Researcher: The target is a bacterial four helix bundle protein: MFRFKKFQVYKDSKEFVKFCENVISKTKINHNKDLTVQIRRAMLSVILNIAEGSGCDTDKEFSRFLEISLRSVYEIVAAFDFAYDINLISELSFKEIENKAEQICKQLNGFRRSLKNKNVQL

The starting binder is a nanobody: QVQLVESGGGLVQAGGSLRLSCAASGFIYALILTAWYRQAPGKEREWVAAIFSLRGSKRYADSVKGRFTISRDNAKNTVYLQMNSLKPEDTAVYYCNVVTLDPGFDLVEYWGQGTQVTVSA

Structure prediction before any mutation:
């Protein structure tokens, strides 16, 4: 019934946010309450916008939810970049987050393009 | 542990109305959606309606569009199904389904025990 469970971007986004949670719990980020709350809120936003967008009646609405999900991925990267700048995580950890996030962004953008281009079947 | 309690079922004449409630208790890390399903005797359980948590988007099965309305009261952690213009074919046990993410971001689904709706001709 809930088609979002089958989307590759949904599955990969879940693995991405699980990875982010692991970094939070194993680093000094976990001791910065405000930053942790902000990151986790963005992580949930990535997942929940994909899920709700898939339930919309139109591709235009779906694309709008995917845009919000994409912006939430950018928010996650910015928060981990800040965490790196203030020495809560290593450069290696930040680069790993950034690389994984880039793959999610590519998938979200590709999905959005397919929704706007009615003459292309994916 | 999340527990769901449905209420509001009963016997009603065709053309009548009922309002079902699904009250959730317990800790929910992240709510994705609440849905109603129904199962008539000898039939497979079928989806009826859903409401998503983030922006409140609503979806309905074709058989109930225009007659049923799903809504959510966040303060009471309760979802409602307003059923109008009821037909004998709406007779079923109605189940509440809550779809969540746990702190590990795995999907966890919960089901209520069901409430009987009977629509007489």
């Amino acid at each position: 019934m809930f088609r979002f469970k089958k989307f590759q971007v949904y599955k990969d986004s879940k693995e991405f946010v699980k990875f982010c949670e692991n970094v939070i719990s194993k680093t000094k980020i976990n001791h910065n309450k405000d930053l942790t709350v902000q990151i986790r809120r963005a992580m949930l936003s990535v997942i929940l916008n994909i899920a709700e967008g898939s339930g919309c009646d139109t591709d235009k609405e779906f694309s709008r939810f995917l845009e919000i999900s994409l912006r939430s991925v950018y928010e996650i990267v910015a928060a981990f970049d800040f965490a790196y700048d203030i020495n809560l995580i290593s450069e290696l950890s930040f680069k790993e987050i950034e690389n994984k996030a880039e793959q999610i962004c590519k998938q979200l953008n590709g999905f959005r393009r397919s929704l706007k281009n009615k003459n292309v079947q994916l | 542990q999340v527990q769901l309690v449905e209420s509001g079922g009963g016997l009603v004449q065709a053309g009548g109305s009922l309002r079902l409630s699904c009250a959730a208790s317990g800790f929910i890390y992240a709510l994705i959606l609440t849905a109603w399903y129904r199962q008539a005797p000898g039939k497979e359980r079928e989806w009826v309606a859903a409401i998503f948590s983030l922006r409140g988007s609503k979806r309905y099965a074709d058989s109930v569009k225009g007659r049923f309305t799903i809504s959510r009261d966040n303060a009471k952690n309760t979802v409602y199904l307003q059923m109008n213009s009821l037909k004998p074919e709406d007779t079923a046990v109605y189940y509440c389904n809550v779809v969540t993410l746990d702190p590990g971001f795995d999907l966890v689904e919960y089901w209520g025990q069901g409430t009987q709706v009977t629509v007489s001709a």

How does it sit?

Modeller: Structures and binding changes alike are computed predictions, not measurements. Numbering is sequential along each chain, not an antibody scheme. The binder's CDR2 surrounds target E52 with backbone hydrogen bonds, while CDR1 touches target F2, L44 and L48. In CDR3, F105 lies across two helices, and D106 and E109 pair with target K18 and K5.

Researcher: Does mutating the binder's L to E at position 33, F to P at 52 and L to F at 101 impair binding?

Modeller: Yes, predicted binding is severely impaired. L33 touched target F2, F52 covered target A51, E52 and G55, and L101 met target I47. The variant cannot be placed reliably, so its contacts are unknown.

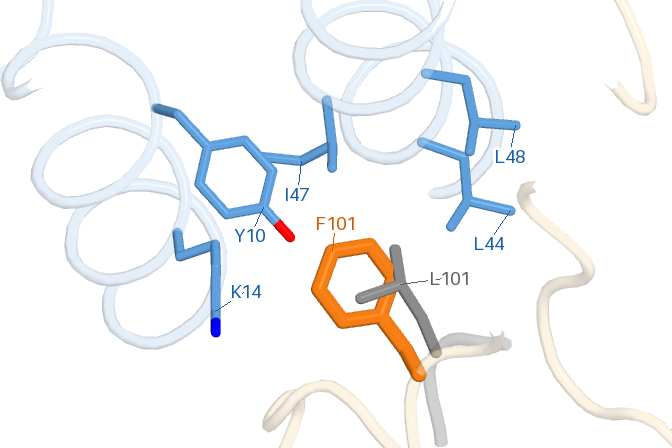
L to F at position 101, overlaid on the earlier pose near target L44 and I47, with the old side chain gray, the new orange and the target blue. Here and below, any dashes link polar atoms that lie close in one sampled model; the text follows the consensus of the predictions, so the two can differ.

Researcher: Briefly: L to T at position 31, F to W at 105, and binding?

Modeller: Predicted binding improves, and both mutations carry forward. Either residue at 31 grazes target L48. W105 keeps phenylalanine's contacts with target V17, K18, E21, M43 and L44 and adds a hydrogen bond to E21. Its ring NH plausibly explains the gain, although binder A30 loses target L44.

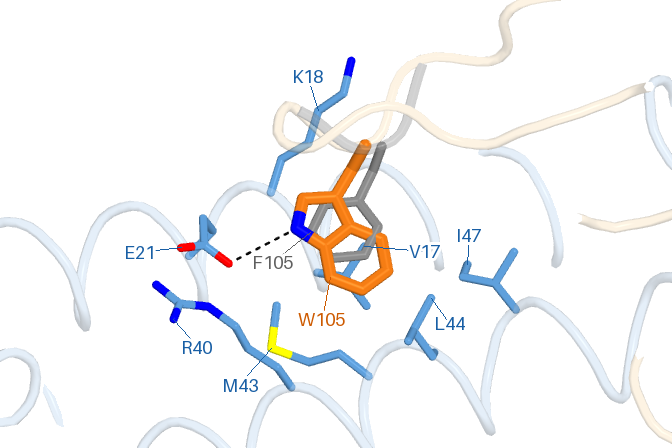
F to W at position 105, among target V17, E21 and M43.

Researcher: Would F to T at position 52 and S to F at 53 strengthen the grip?

Modeller: No, the modelled grip is far weaker than in the best design so far, with no dependable placement. The ring covering target A51, E52 and G55 is gone, and phenylalanine may crowd where S53 only brushed target L48 and E52.

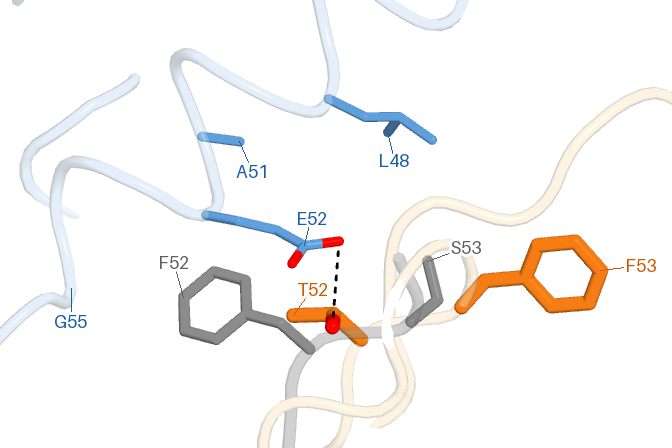
F to T at position 52 and S to F at 53, near target L48 and E52.

Researcher: Can F to L at position 52 and S to G at 57 be regarded as beneficial?

Modeller: No, they are predicted to be very detrimental, leaving the pose uncertain. Removing both F52's ring and the S57 hydroxyl that bonded to target E52 may loosen CDR2.

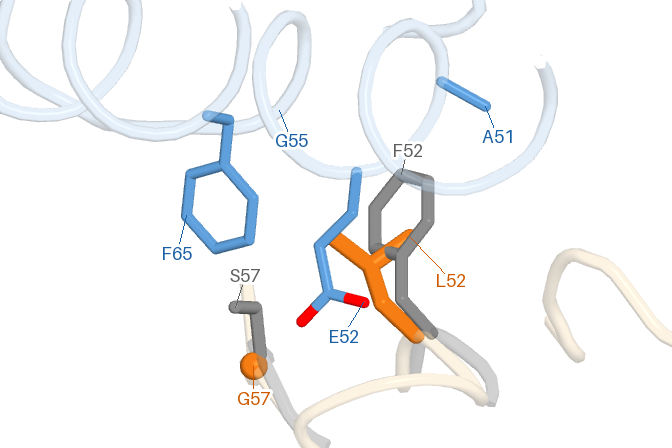
F to L at position 52 and S to G at 57, near target E52 and G55.

Researcher: Do I to F at position 32 and V to W at 99 improve recognition?

Modeller: No, computed recognition worsens sharply, and no convincing arrangement emerges. I32 rested against target L48 and V99 against target F2, where large rings may not fit.

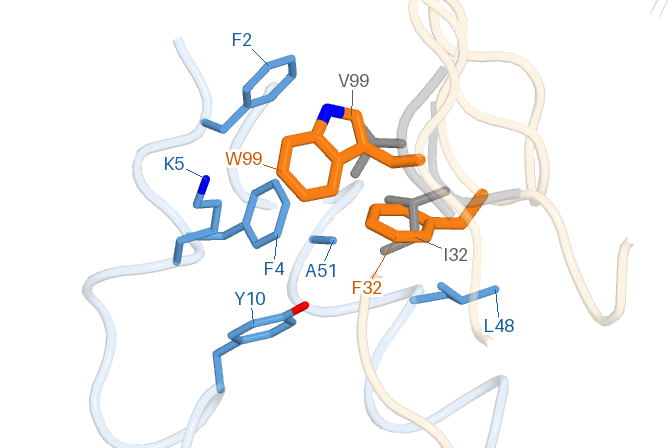
I to F at position 32 and V to W at 99, near target F2 and L48.

Researcher: Do L to Y at position 33, L to R at 54 and D to Y at 106 impair binding?

Modeller: Yes, predicted binding falls steeply. L33 touched target F2 and F4, L54 met target L48 and N49, and D106 paired with target K18. Tyrosine cannot keep that salt bridge, but without a trustworthy structure the cause stays open.

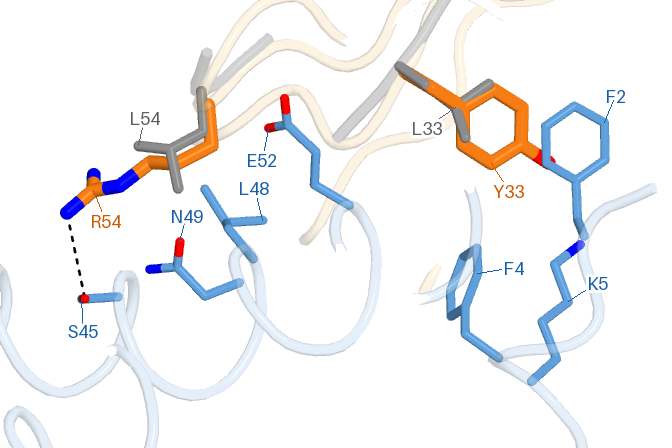
L to R at position 54 and L to Y at 33, near target F2 and L48.

Researcher: Briefly: F to Y at position 52, S to T at 57, and binding?

Modeller: It improves in the prediction, making this the best design so far. Y52 still covers target A51, E52 and G55. T57 retains serine's hydrogen bonds to target E52 and also reaches target C56, probably through its extra methyl. Either mutation could be responsible.

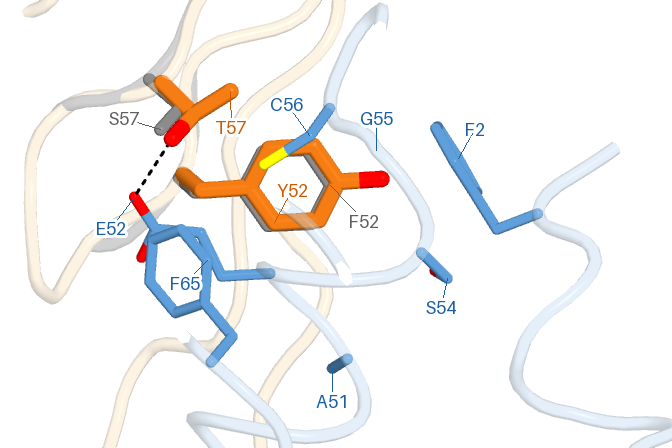
F to Y at position 52 and S to T at 57, near target E52 and C56.

Researcher: Would Y to L at position 29, I to L at 32 and S to G at 53 strengthen that design's grip?

Modeller: No, the expected grip weakens greatly, and the placement is unresolved. Y29 skimmed target R40, S53 skimmed target L48 and E52, and I32 nestled against target F4 and L48. Altered branching or a looser backbone might be responsible.

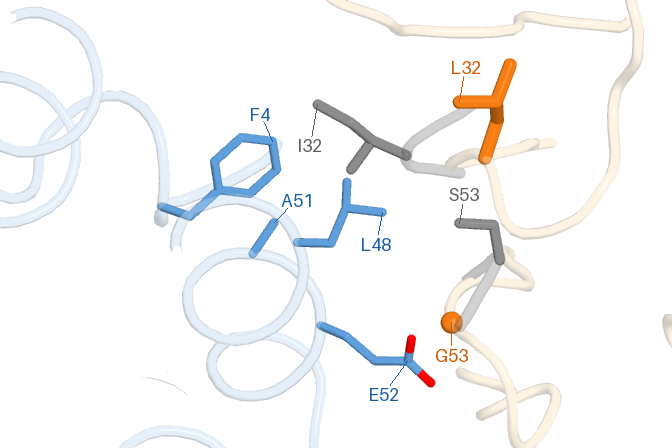
I to L at position 32 and S to G at 53, overlaid on the earlier pose near target F4 and L48.

Researcher: Can Y to W at position 52, L to Y at 54 and T to E at 57 be considered beneficial?

Modeller: No, they are strongly detrimental in the model. W52 keeps tyrosine's contacts and Y54 adds target S45, but E57 replaces a side-chain hydrogen bond to target E52 with a probably repulsive like charge. Binder I32 also loses target L48, and W105 trades target E21 for I47.

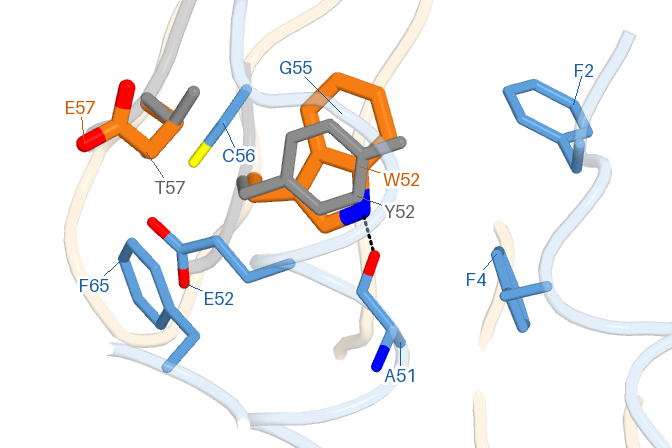
T to E at position 57 and Y to W at 52, near target E52 and F65.

Researcher: Do G to A at position 56 and L to I at 107 confer improved recognition?

Modeller: No, predicted recognition worsens. A56 preserves the backbone bond to target E52, but I107 only grazes target K5, Y10 and K14, whereas leucine leaned on K5. Binder R59 also loses its hydrogen bond to target G55, which may contribute.

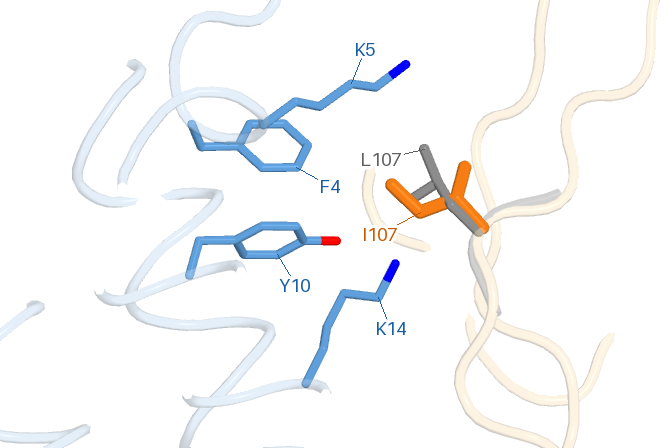
L to I at position 107, near target K5, Y10 and K14.

Researcher: Do L to K at position 54 and R to H at 55 impair binding?

Modeller: Yes, modelled binding is impaired. Both keep their backbone bonds to target E52. K54 loses leucine's contact with target N49, while H55 gains a hydrogen bond there, apparently too little compensation.

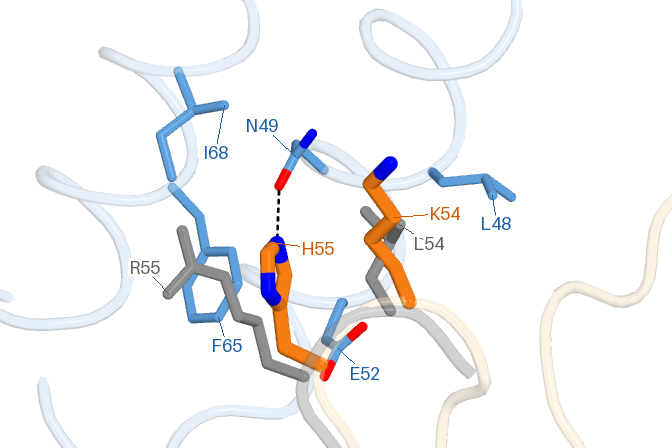
R to H at position 55 and L to K at 54, near target N49 and E52.

Researcher: Briefly: L to W at position 54, L to M at 107, and binding?

Modeller: A large predicted loss. W54 leaves target N49 and reaches target R41, L44 and S45, while M107 keeps target K5 and adds F4. Binder W105 again trades target E21 for I47, suggesting that bulk at 54 disturbs its seating.

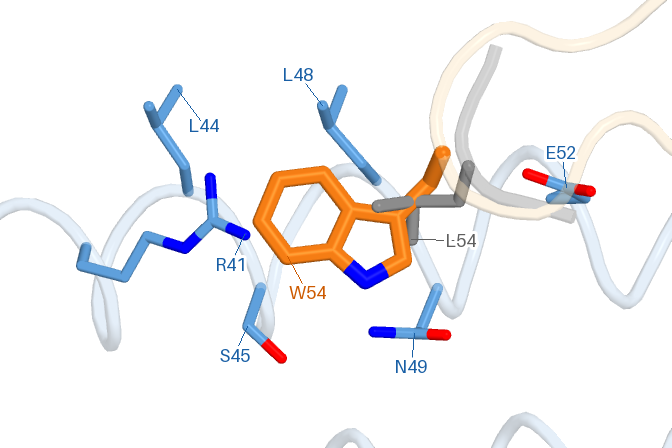
L to W at position 54, near target R41, L44 and S45.

Researcher: Would T to S at position 31, Y to L at 52 and R to S at 55 strengthen the grip?

Modeller: No, the computed grip is much weaker, with no settled pose. T31 hardly met target L48, but Y52 covered target A51, E52 and G55, and R55 lay against target E52 and F65. Smaller side chains may leave that patch underfilled.

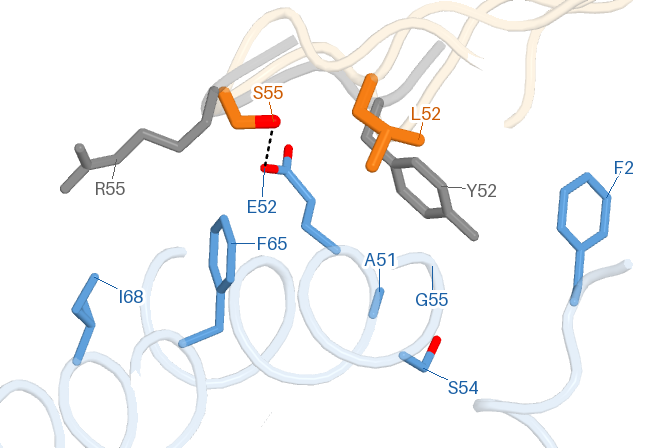
R to S at position 55 and Y to L at 52, near target E52 and F65.

Researcher: Can Y to F at position 52 and W to S at 105 be regarded as beneficial?

Modeller: No, predicted engagement suffers badly. F52 keeps the same contacts, whereas S105 gives up tryptophan's whole patch and touches only target K14. That makes 105 the likelier cause, though this round does not isolate it.

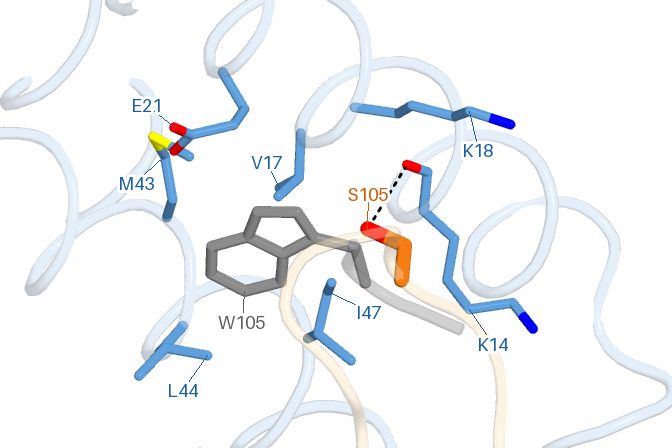
W to S at position 105, near target K14, E21 and M43.

Researcher: Do Y to N at position 52 and L to Y at 101 improve recognition?

Modeller: No, modelled recognition is far poorer, and the binder's position is uncertain. Asparagine removes the ring over target A51, E52 and G55, while tyrosine may crowd L101's spot against target I47.

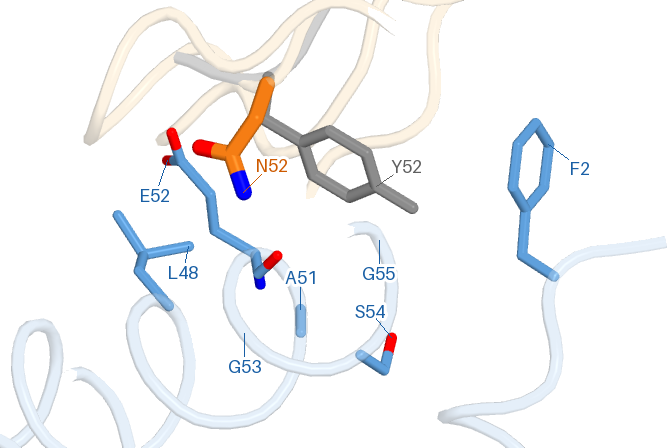
Y to N at position 52, overlaid on the earlier pose near target A51, E52 and G55.

Researcher: Do T to I at position 57, V to L at 99 and L to D at 107 impair binding?

Modeller: No, predicted binding improves, and all three are kept. I57 loses the hydroxyl bond to target E52 but keeps the backbone bond and adds target F65. V99 only brushed target F2, while L99 rests against target F4 and K5. D107 leaves target K5 for a hydrogen bond to target Y10 and a salt bridge with target K14. Any of these could contribute.

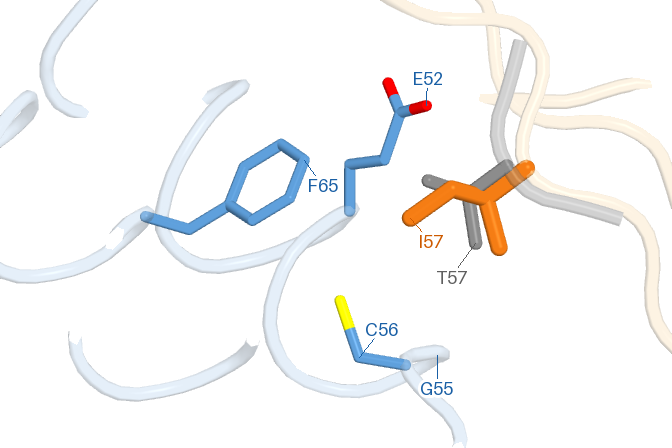
T to I at position 57, near target E52, C56 and F65.

Researcher: Which design is best overall?

Modeller: The one carrying T31, Y52, I57, L99, W105 and D107, which has a confidently modelled interface and far better predicted binding than the start: QVQLVESGGGLVQAGGSLRLSCAASGFIYATILTAWYRQAPGKEREWVAAIYSLRGIKRYADSVKGRFTISRDNAKNTVYLQMNSLKPEDTAVYYCNVLTLDPGWDDVEYWGQGTQVTVSA

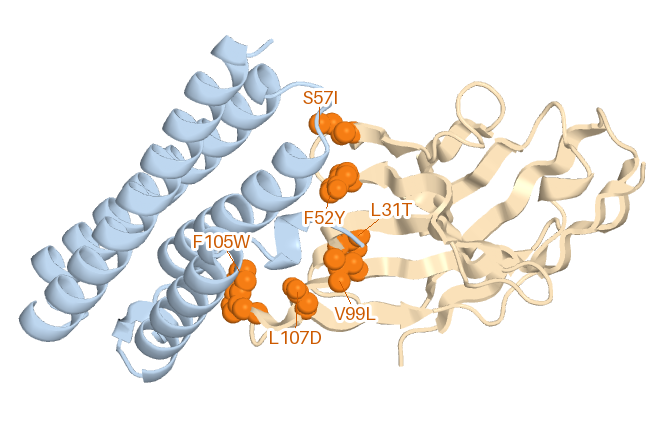
The final complex, target pale blue and binder pale orange, with side chains that differ from the start as orange spheres.

Researcher: What does this target want from a binder?

Modeller: The predictions favor a CDR2 backbone that hydrogen-bonds to target E52 through binder positions 54 to 57, with tyrosine at 52, leucine at 54 and isoleucine at 57. In CDR3 they favor W105 spanning two helices and bonding to target E21, leucines at 99 and 101, and acidic residues at 106, 107 and 109 facing target lysines. Aliphatic I32 and L33 cover target F2, F4 and L48.

Because mutations came in groups, individual preferences are inferences. The predictions argue against losing the ring at 52 or 105, adding bulk or positive charge at 54, putting an acid at 57, and placing large rings at 32, 33, 99 or 101.